Biochemist: The target is acylphosphatase from Thermogymnomonas acidicola, with this sequence: MGMKSYRVRFFGRVQGVNFRRSTADMARRLGVRGWVMNMPDGSVEALLQGPEERVRELVDYCRTSIRLASVTRVQLEEVEAEEFMDFTVRL

The starting binder is an antibody Fv: VH: EVQLVESGGGLVQPGGSLRLSCAASGFTNKIDAFHWVRQAPGKGLEWVASIYLFTRSTSYADSVKGRFTISADTSKNTAYLQMNSLRAEDTAVYYCARPDSEPGEISPDSGFAYWGQGTLVTVSS VL: DIQMTQSPSSLSASVGDRVTITCRASQSVYGDVVAWYQQKPGKAPKLLIYSASSLASGVPSRFSGSRSGTDFTLTISSLQPEDFATYYCQQYHKGDIWTFGQGTKVELK

In silico complex, binder last:
Amino acid sequence: MGMKSYRVRFFGRVQGVNFRRSTADMARRLGVRGWVMNMPDGSVEALLQGPEERVRELVDYCRTSIRLASVTRVQLEEVEAEEFMDFTVRL
Amino acid sequence: EVQLVESGGGLVQPGGSLRLSCAASGFTNKIDAFHWVRQAPGKGLEWVASIYLFTRSTSYADSVKGRFTISADTSKNTAYLQMNSLRAEDTAVYYCARPDSEPGEISPDSGFAYWGQGTLVTVSS
Amino acid sequence: DIQMTQSPSSLSASVGDRVTITCRASQSVYGDVVAWYQQKPGKAPKLLIYSASSLASGVPSRFSGSRSGTDFTLTISSLQPEDFATYYCQQYHKGDIWTFGQGTKVELK
């Protein structure tokens, strides 16, 4: 189970609900690297880099466990990405 | 051409076990989720269990928690429902279903677009 | 316990009638994730509406869905002979939990 990079888009009520901060906090606890940002269409996009099992856990957390958020759809794509050293919130 | 086919139903005594299968065929994209829904004779639909294949997360109706286990074998495009400690109230036709999702998508908002024909489970002394 | 309350439980109607079926959703934060299904005797359910108002592929435009607060409505604008069936609503809840309404049987008057 090597390092994997996923571009992930979360749809639903995901902006203005502490989604990016909650994602970043959990990513750091799981050792997942990358970034998360709000998108102009109201979705949230993330690049999640880490062991596949940890990425799966983070996606499931974001999808189901952020109290004020309602995630109605998730799109995922495995991608080639540079190595990240931390997890950041982007604008 | 696209199909979901349930199997494994039958007659079983209370306290017994059964394993249901749902085989998917004819789909050109990866399956993101399987759902089990049951319908007791003359009654409405009741959701039973779901599995999302990317996250491997599972969920269960309260009525079956601790007794039923949903699983999947992605290499065979098949989902399973292991039913233990069966009760008379578990008697139903069991359907499997899946959403009409794009590859790499988890889409509860798209509904259950595909259904099998169902398999009958009868739990009777 | 999370439940959808569907009404009426049955109704009688004639071909050409406008039919309205209502589901009241529980206090779910997943707003518009409501689907509607049609089921005929001996057959599996068929998806009609998803996301409260989106028409599923191949479903006639006489079917529509709408929302007002926690009330969700399925409307058949002009009932056809093939529309006599039982209809179910379905809601999605946080934690990947699903519930169905108890059903509405639409019968020929």
């Amino acid at each position: 189970m090597g390092m994997k990079s996923y571009r992930v888009r979360f749809f639903g009520r995901v902006q203005g609900v502490n989604f990016r901060r909650s994602t970043a906090d959990m990513a750091r606890r799981l050792g997942v690297r990358g970034w998360v940002m709000n998108m102009p269409d109201g979705s949230v996009e993330a690049l999640l880099q880490g062991p596949e099992e940890r990425v799966r856990e983070l996606v499931d957390y974001c999808r189901t466990s952020i109290r004020l958020a309602s995630v109605t759809r998730v799109q995922l794509e495995e991608v080639e990405a540079e190595e990240f050293m931390d997890f950041t919130v982007r604008l | 051409e696209v199909q979901l086919v349930e199997s494994g139903g039958g007659l079983v005594q209370p306290g017994g076990s059964l394993r249901l299968s749902c085989a998917a065929s004819g789909f050109t994209n990866k399956i993101d989720a399987f759902h089990w829904v049951r319908q007791a004779p003359g009654k409405g639909l009741e959701w039973v269990a779901s599995i999302y294949l990317f996250t491997r997360s599972t969920s269960y109706a309260d009525s079956v928690k601790g007794r039923f286990t949903i699983s999947a074998d992605t290499s065979k495009n098949t989902a399973y429902l292991q039913m233990n400690s069966l009760r008379a109230e578990d008697t139903a036709v069991y359907y499997c279903a899946r959403p009409d999702s794009e590859p790499g998508e988890i889409s509860p908002d798209s509904g259950f677009a595909y259904w099998g024909q169902g398999t009958l489970v009868t739990v009777s002394s | 316990d999370i439940q959808m309350t569907q009404s009426p439980s049955s109704l009688s109607a004639s071909v050409g009638d406008r039919v309205t079926i209502t589901c009241r959703a529980s206090q779910s934060v997943y707003g518009d994730v409501v689907a509607w299904y049609q089921q005929k005797p001996g057959k599996a359910p068929k998806l009609l509406i998803y996301s409260a108002s989106s028409l599923a592929s191949g479903v006639p435009s006489r079917f529509s869905g709408s929302r007002s607060g926690t009330d969700f409505t399925l409307t058949i604008s002009s009932l056809q002979p093939e529309d006599f069936a039982t209809y179910y609503c379905q809601q999605y809840h946080k934690g990947d939990i699903w519930t169905f309404g108890q059903g509405t049987k639409v019968e020929l008057k």

Where does it sit?

Structural biologist: Against a target helix bearing R56, D60 and R63, the following loop, and a strand from T72 to L76. All structures and binding outcomes here are computed, with no experiment behind them. Binder residues carry HC or LC, for heavy or light chain, and unprefixed residues are the target's. Numbering is sequential along each chain.

Biochemist: Does K to M at LC position 94 weaken or strengthen binding?

Structural biologist: Neither; predicted binding is steady. In CDR-L3, HC-partnered light-chain lysine hydrogen bonds to the backbone of I66, R67 and A69. Methionine packs against T64 instead, which may compensate. The starting design remains the parent, the best so far, on which each variant is built.

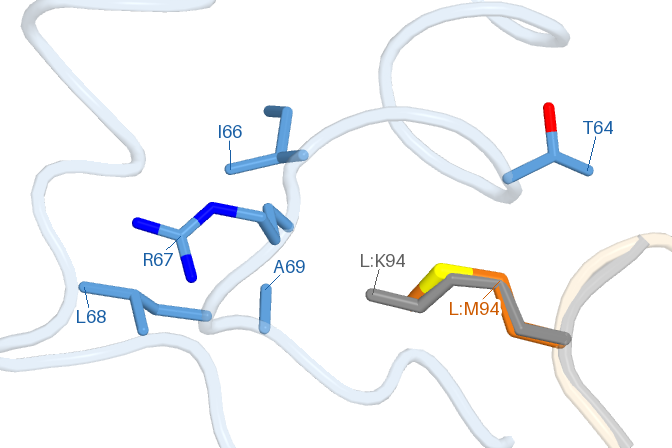
K to M at LC position 94 near target T64 and I66 to A69, with the old side chain gray, the new one orange and target residues blue. Here and below, any dashes link polar atoms that lie close in one sampled model; some don't hold up in repeat predictions, and the text doesn't count them.

Biochemist: Where does the variant with T to I at HC position 55 and D to L at HC position 109 land relative to the parent?

Structural biologist: Above it in the predictions, so both replacements carry forward. In CDR-H2, threonine touches V59 and D60, while isoleucine touches V59 and R63. In CDR-H3, leucine keeps aspartate's packing against T72 but loses its backbone hydrogen bond there and its R73 contact. Added nonpolar surface may help, though neither replacement can be credited alone.

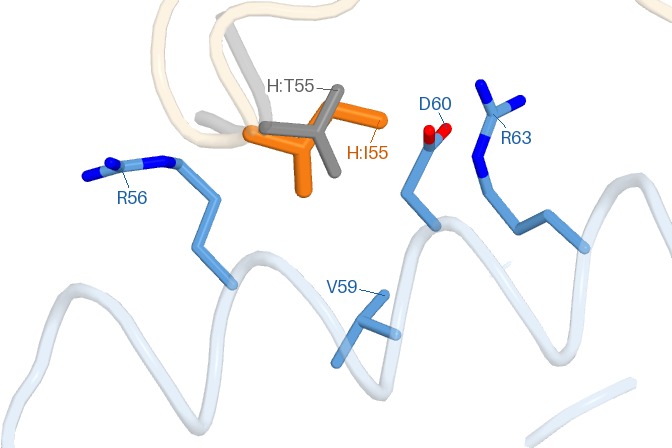
T to I at HC position 55, with target R56, V59, D60 and R63.

Biochemist: Would the variant with I to G at HC position 106 bind weaker than the parent, or stronger?

Structural biologist: Far weaker, by prediction, and it cannot be placed reliably on the target. This CDR-H3 isoleucine rests against R63 and L76 while its backbone pairs with V74. Glycine removes the side chain and adds flexibility, probably costing the loop an anchor.

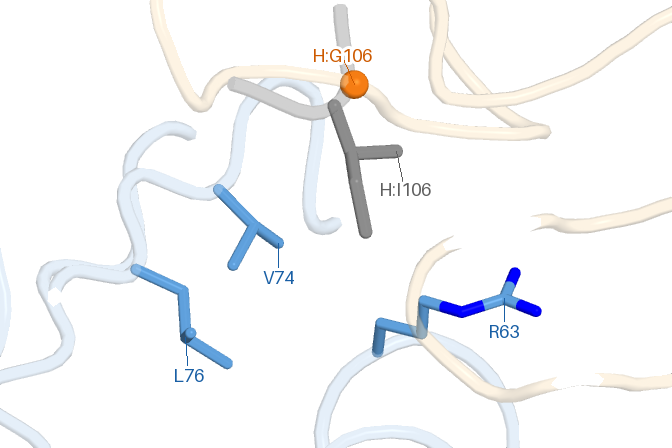
I to G at HC position 106, with target R63, V74 and L76.

Biochemist: Would the antibody bind better or worse after P to V at HC position 108?

Structural biologist: Better, as modelled, and this becomes the parent. Both residues pack against T72, but valine adds a backbone-to-backbone hydrogen bond with it. Proline lacks an amide hydrogen and restricts the backbone, so replacing it plausibly helps CDR-H3 pair with the strand.

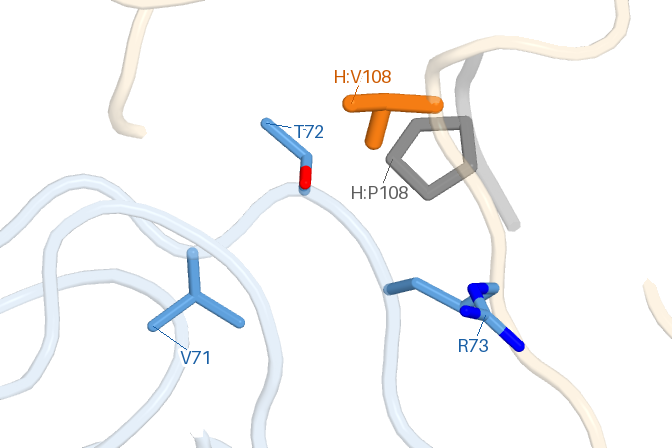
P to V at HC position 108, beside target V71, T72 and R73.

Biochemist: Judge E to Y at HC position 105 with L to V at HC position 109: does binding drop?

Structural biologist: Yes, predicted binding drops. Tyrosine keeps glutamate's packing against R73 and Q75 and adds a hydrogen bond to Q75, but forfeits the R73 salt bridge. Valine, like leucine, touches T72. The lost charge pair is a likely cause, although the smaller valine may contribute.

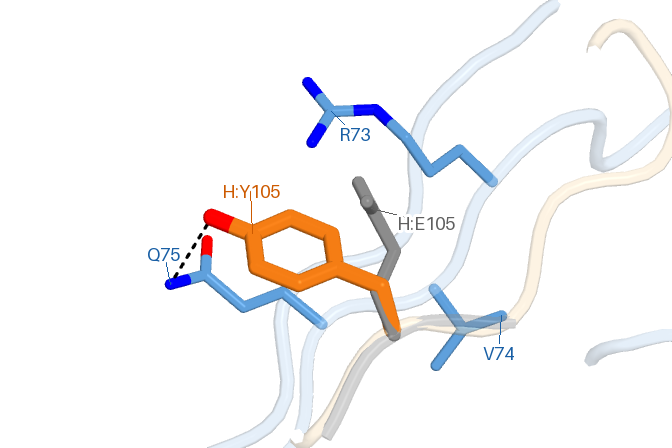
E to Y at HC position 105, beside target R73, V74 and Q75.

Biochemist: Does Y to R at LC position 92 weaken or strengthen binding?

Structural biologist: It weakens it in the model. This CDR-L3 tyrosine only grazes R63, and arginine only grazes R63, T64 and V71. Positive charge near R63 may be unwelcome. Contacts also shift along CDR-H3, where HC V108 loses its backbone bond to T72 and HC S107 gains one to V74.

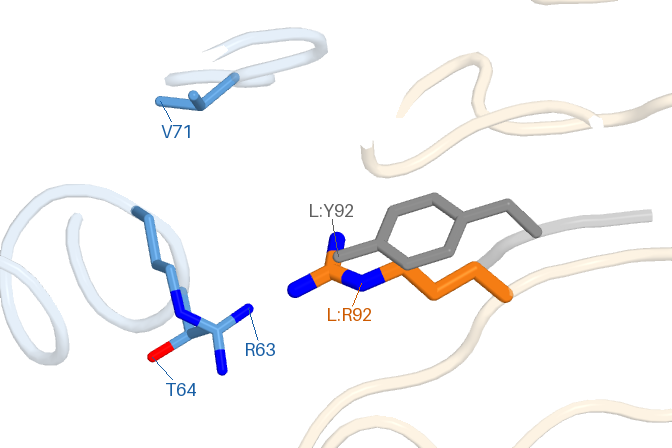
Y to R at LC position 92, near target R63, T64 and V71.

Biochemist: Where does I to L at HC position 106 land relative to the parent?

Structural biologist: Below it, as computed. Leucine retains the R63 contact and the backbone bond to V74 but loses L76. The two side chains are isomers, so the position of the branch seems to matter.

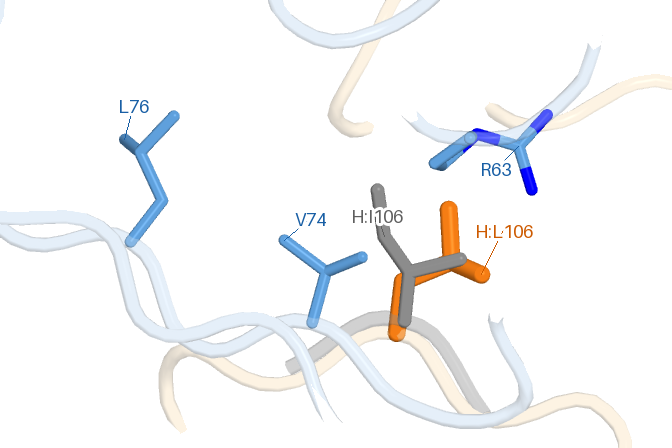
I to L at HC position 106, with target R63, V74 and L76.

Biochemist: Would the variant with F to I at HC position 54 bind weaker or stronger?

Structural biologist: Probably neither; the predictions are roughly equal, and the parent stays. Isoleucine preserves this CDR-H2 residue's L76 contact and the hydrogen bond from its backbone to R56. Phenylalanine's contact with Y6 disappears at little apparent cost.

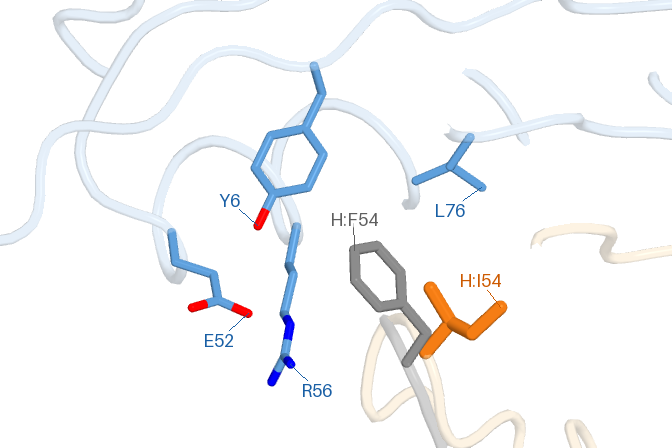
F to I at HC position 54, among target Y6, E52, R56 and L76.

Biochemist: Would binding be better or worse after K to G at LC position 94?

Structural biologist: Worse, the model suggests. Lysine here touches T64 and bonds to the backbone of I66, R67 and A69, whereas glycine makes no lasting contact. Since methionine is tolerated, reaching the target may matter more than carrying a charge.

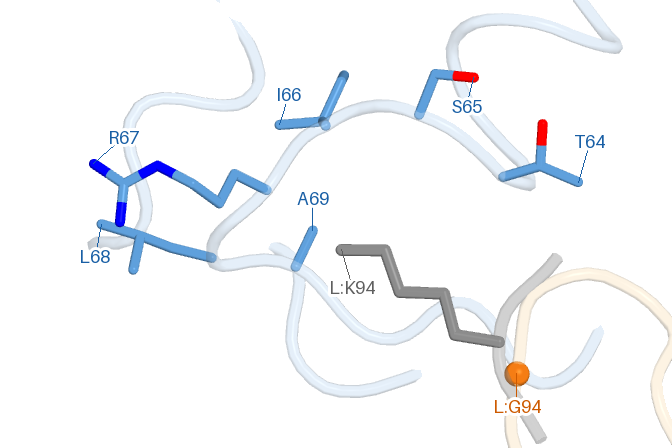
K to G at LC position 94, near target T64 to A69.

Biochemist: Judge S to H at HC position 57 with L to H at HC position 109: does binding drop?

Structural biologist: Yes, it is predicted to drop steeply. HC H57 loses serine's hydrogen bond to D60 and merely skims the helix. HC H109 keeps the T72 contact, bonds to its backbone and reaches R73. Meanwhile, HC E105 loses Q75 and HC S107 loses R73. The rings may disturb the fit, but these contacts don't explain so large a fall.

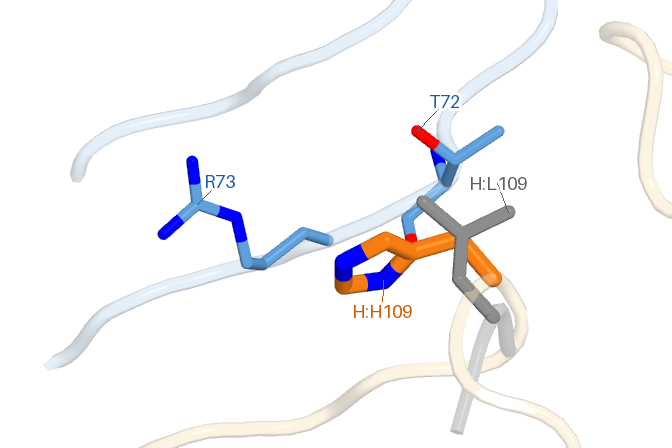
L to H at HC position 109, beside target T72 and R73.

Biochemist: Does F to W at HC position 54 weaken or strengthen binding?

Structural biologist: It strengthens predicted binding, giving a new parent. Tryptophan keeps phenylalanine's contacts, adds packing against V55, R56 and V59, and hydrogen bonds to E52. The larger ring, with its NH donor, appears to fill the space between helix and strands better, outweighing losses such as the bond from HC S57 to D60.

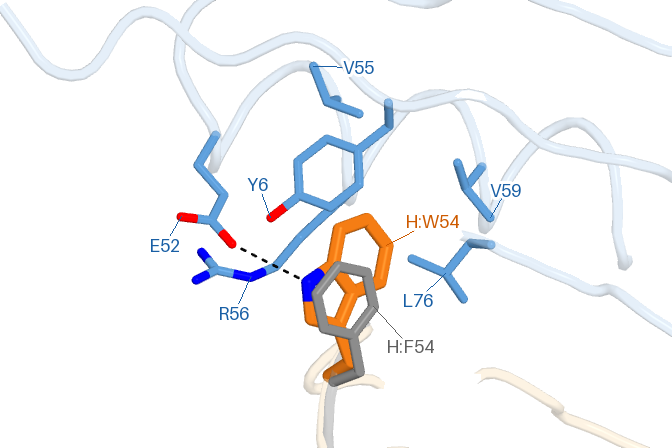
F to W at HC position 54, among target Y6, E52, V55, R56, V59 and L76.

Biochemist: Where does I to D at HC position 55 with Y to R at LC position 30 land against that parent?

Structural biologist: Far below it in the predictions, with no dependable bound arrangement. In the parent, HC I55 lies against D60 and R63, and LC Y30, in CDR-L1, against G12, R13, S70 and T72. Aspartate could be repelled by D60, and arginine by R13; this variant cannot separate the two.

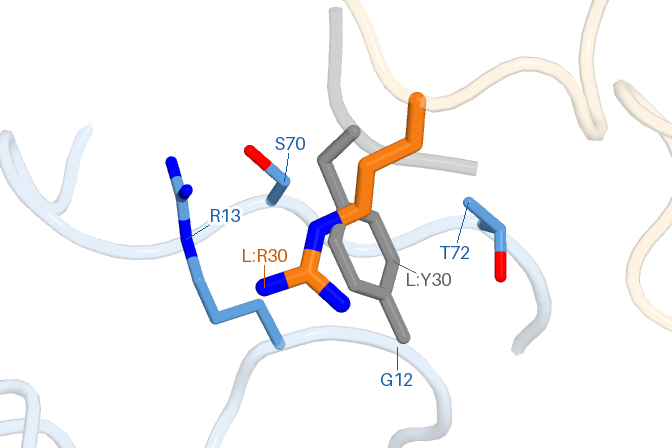
Y to R at LC position 30, with the variant laid onto the parent's pose near target G12, R13, S70 and T72.

Biochemist: Would Y to R at HC position 52 with I to L at HC position 106 make binding weaker or stronger?

Structural biologist: Much weaker is the prediction, again without a trustworthy placement. In the parent, HC Y52 brushes R63 and HC I106 pairs with the V74 backbone. Leucine alone is already unfavorable in the previous parent, and arginine near R63 may add repulsion.

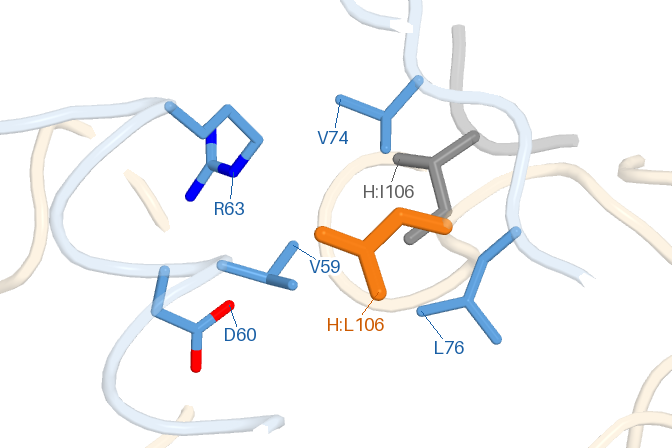
I to L at HC position 106, with target V59, D60, R63, V74 and L76.

Biochemist: Would the antibody bind better or worse after S to T at HC position 57?

Structural biologist: Neither; it is expected to be similar, so serine stays. Both small residues have only marginal contact with D60 and R63. LC Y30 trades G12 and R13 for R63 and V71, with no evident net effect.

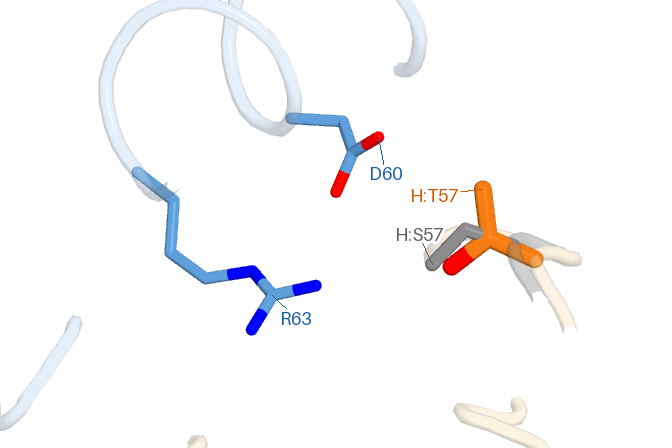
S to T at HC position 57, near target D60 and R63.

Biochemist: Judge R to K at HC position 56 with Y to R at LC position 30: does binding drop?

Structural biologist: No, computed binding holds steady, and the parent is kept. HC K56, like the arginine it replaces, lies against the target's similarly charged R56. LC R30 keeps none of tyrosine's contacts. That tolerance points toward HC D55 as the main problem in the earlier pairing, without proving it.

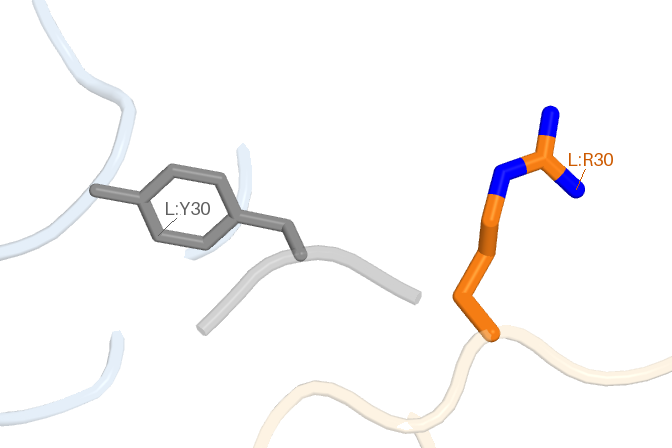
Y to R at LC position 30, with the parent laid onto the variant's pose and no target residue close enough to draw.

Biochemist: Where does Y to Q at LC position 30 land relative to the parent?

Structural biologist: On par, as modelled, so tyrosine stays. Glutamine touches only S70, giving up G12, T72 and R13, including a hydrogen bond to the R13 backbone. Tyrosine's broad contact apparently contributes little.

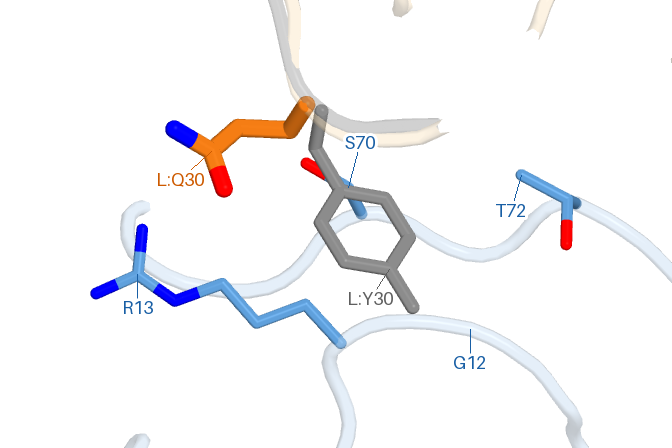
Y to Q at LC position 30, near target G12, R13, S70 and T72.

Biochemist: Would the variant with S to I at HC position 57 and I to L at HC position 106 bind weaker or stronger?

Structural biologist: Weaker, according to the prediction. HC I57 packs against D60, which serine scarcely reaches, and HC L106 keeps the backbone bond to V74. HC I55 loses its D60 contact. The decline fits leucine's earlier result, but the effect of HC I57 is unresolved.

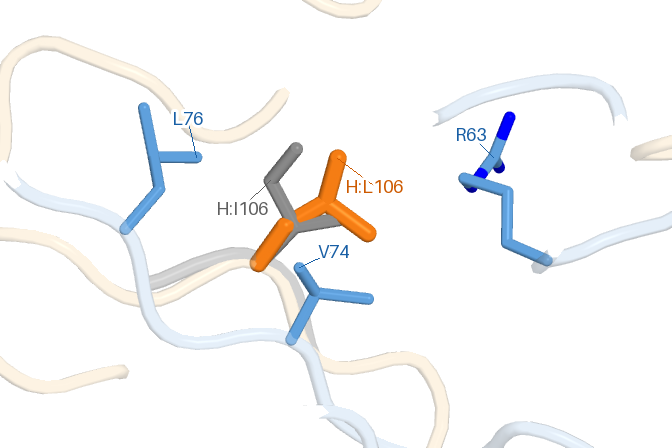
I to L at HC position 106, near target R63, V74 and L76.

Biochemist: Which design comes out best overall?

Structural biologist: The one combining four HC replacements: F to W at position 54, T to I at position 55, P to V at position 108 and D to L at position 109. It is predicted to bind far better than the start, with a confidently modelled interface.

Its sequence is: VH: EVQLVESGGGLVQPGGSLRLSCAASGFTNKIDAFHWVRQAPGKGLEWVASIYLWIRSTSYADSVKGRFTISADTSKNTAYLQMNSLRAEDTAVYYCARPDSEPGEISVLSGFAYWGQGTLVTVSS VL: DIQMTQSPSSLSASVGDRVTITCRASQSVYGDVVAWYQQKPGKAPKLLIYSASSLASGVPSRFSGSRSGTDFTLTISSLQPEDFATYYCQQYHKGDIWTFGQGTKVELK

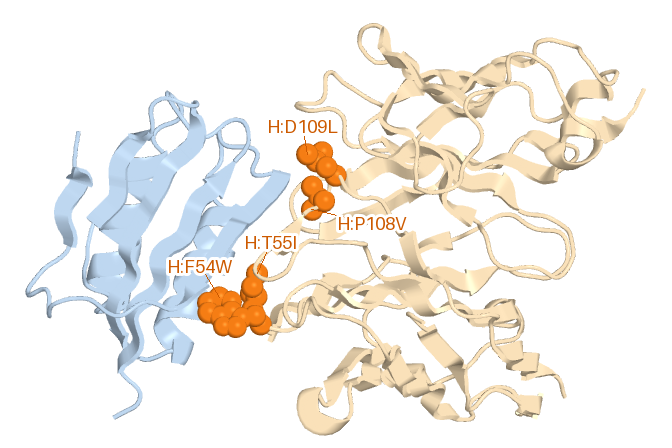
The whole final complex, with the target pale blue, the binder pale orange and side chains that differ from the start as orange spheres.

Biochemist: So what does this target want from a binder?

Structural biologist: The predictions favor a CDR-H3 that pairs with the target strand, backbone to backbone: HC G104 with L76, HC I106 with V74 and HC V108 with T72. They prefer isoleucine at HC position 106 and valine over proline at HC position 108. Against the helix, they favor a large aromatic with a hydrogen bond donor, HC W54. Nonpolar HC I55 and HC L109 are supported as a pair.

Around that core, the favored design keeps acidic partners for the target's arginines, HC E105 for R73 and LC D96 for R63, though the latter is never varied. LC position 94 does best with a long side chain, while LC position 30 is permissive.

The predictions argue against glycine or leucine at HC position 106, glycine at LC position 94 and arginine at LC position 92. More tentatively, since the evidence comes from paired replacements, they disfavor aspartate facing D60, arginine at HC position 52, histidines at HC positions 57 and 109, and giving up the salt bridge to R73.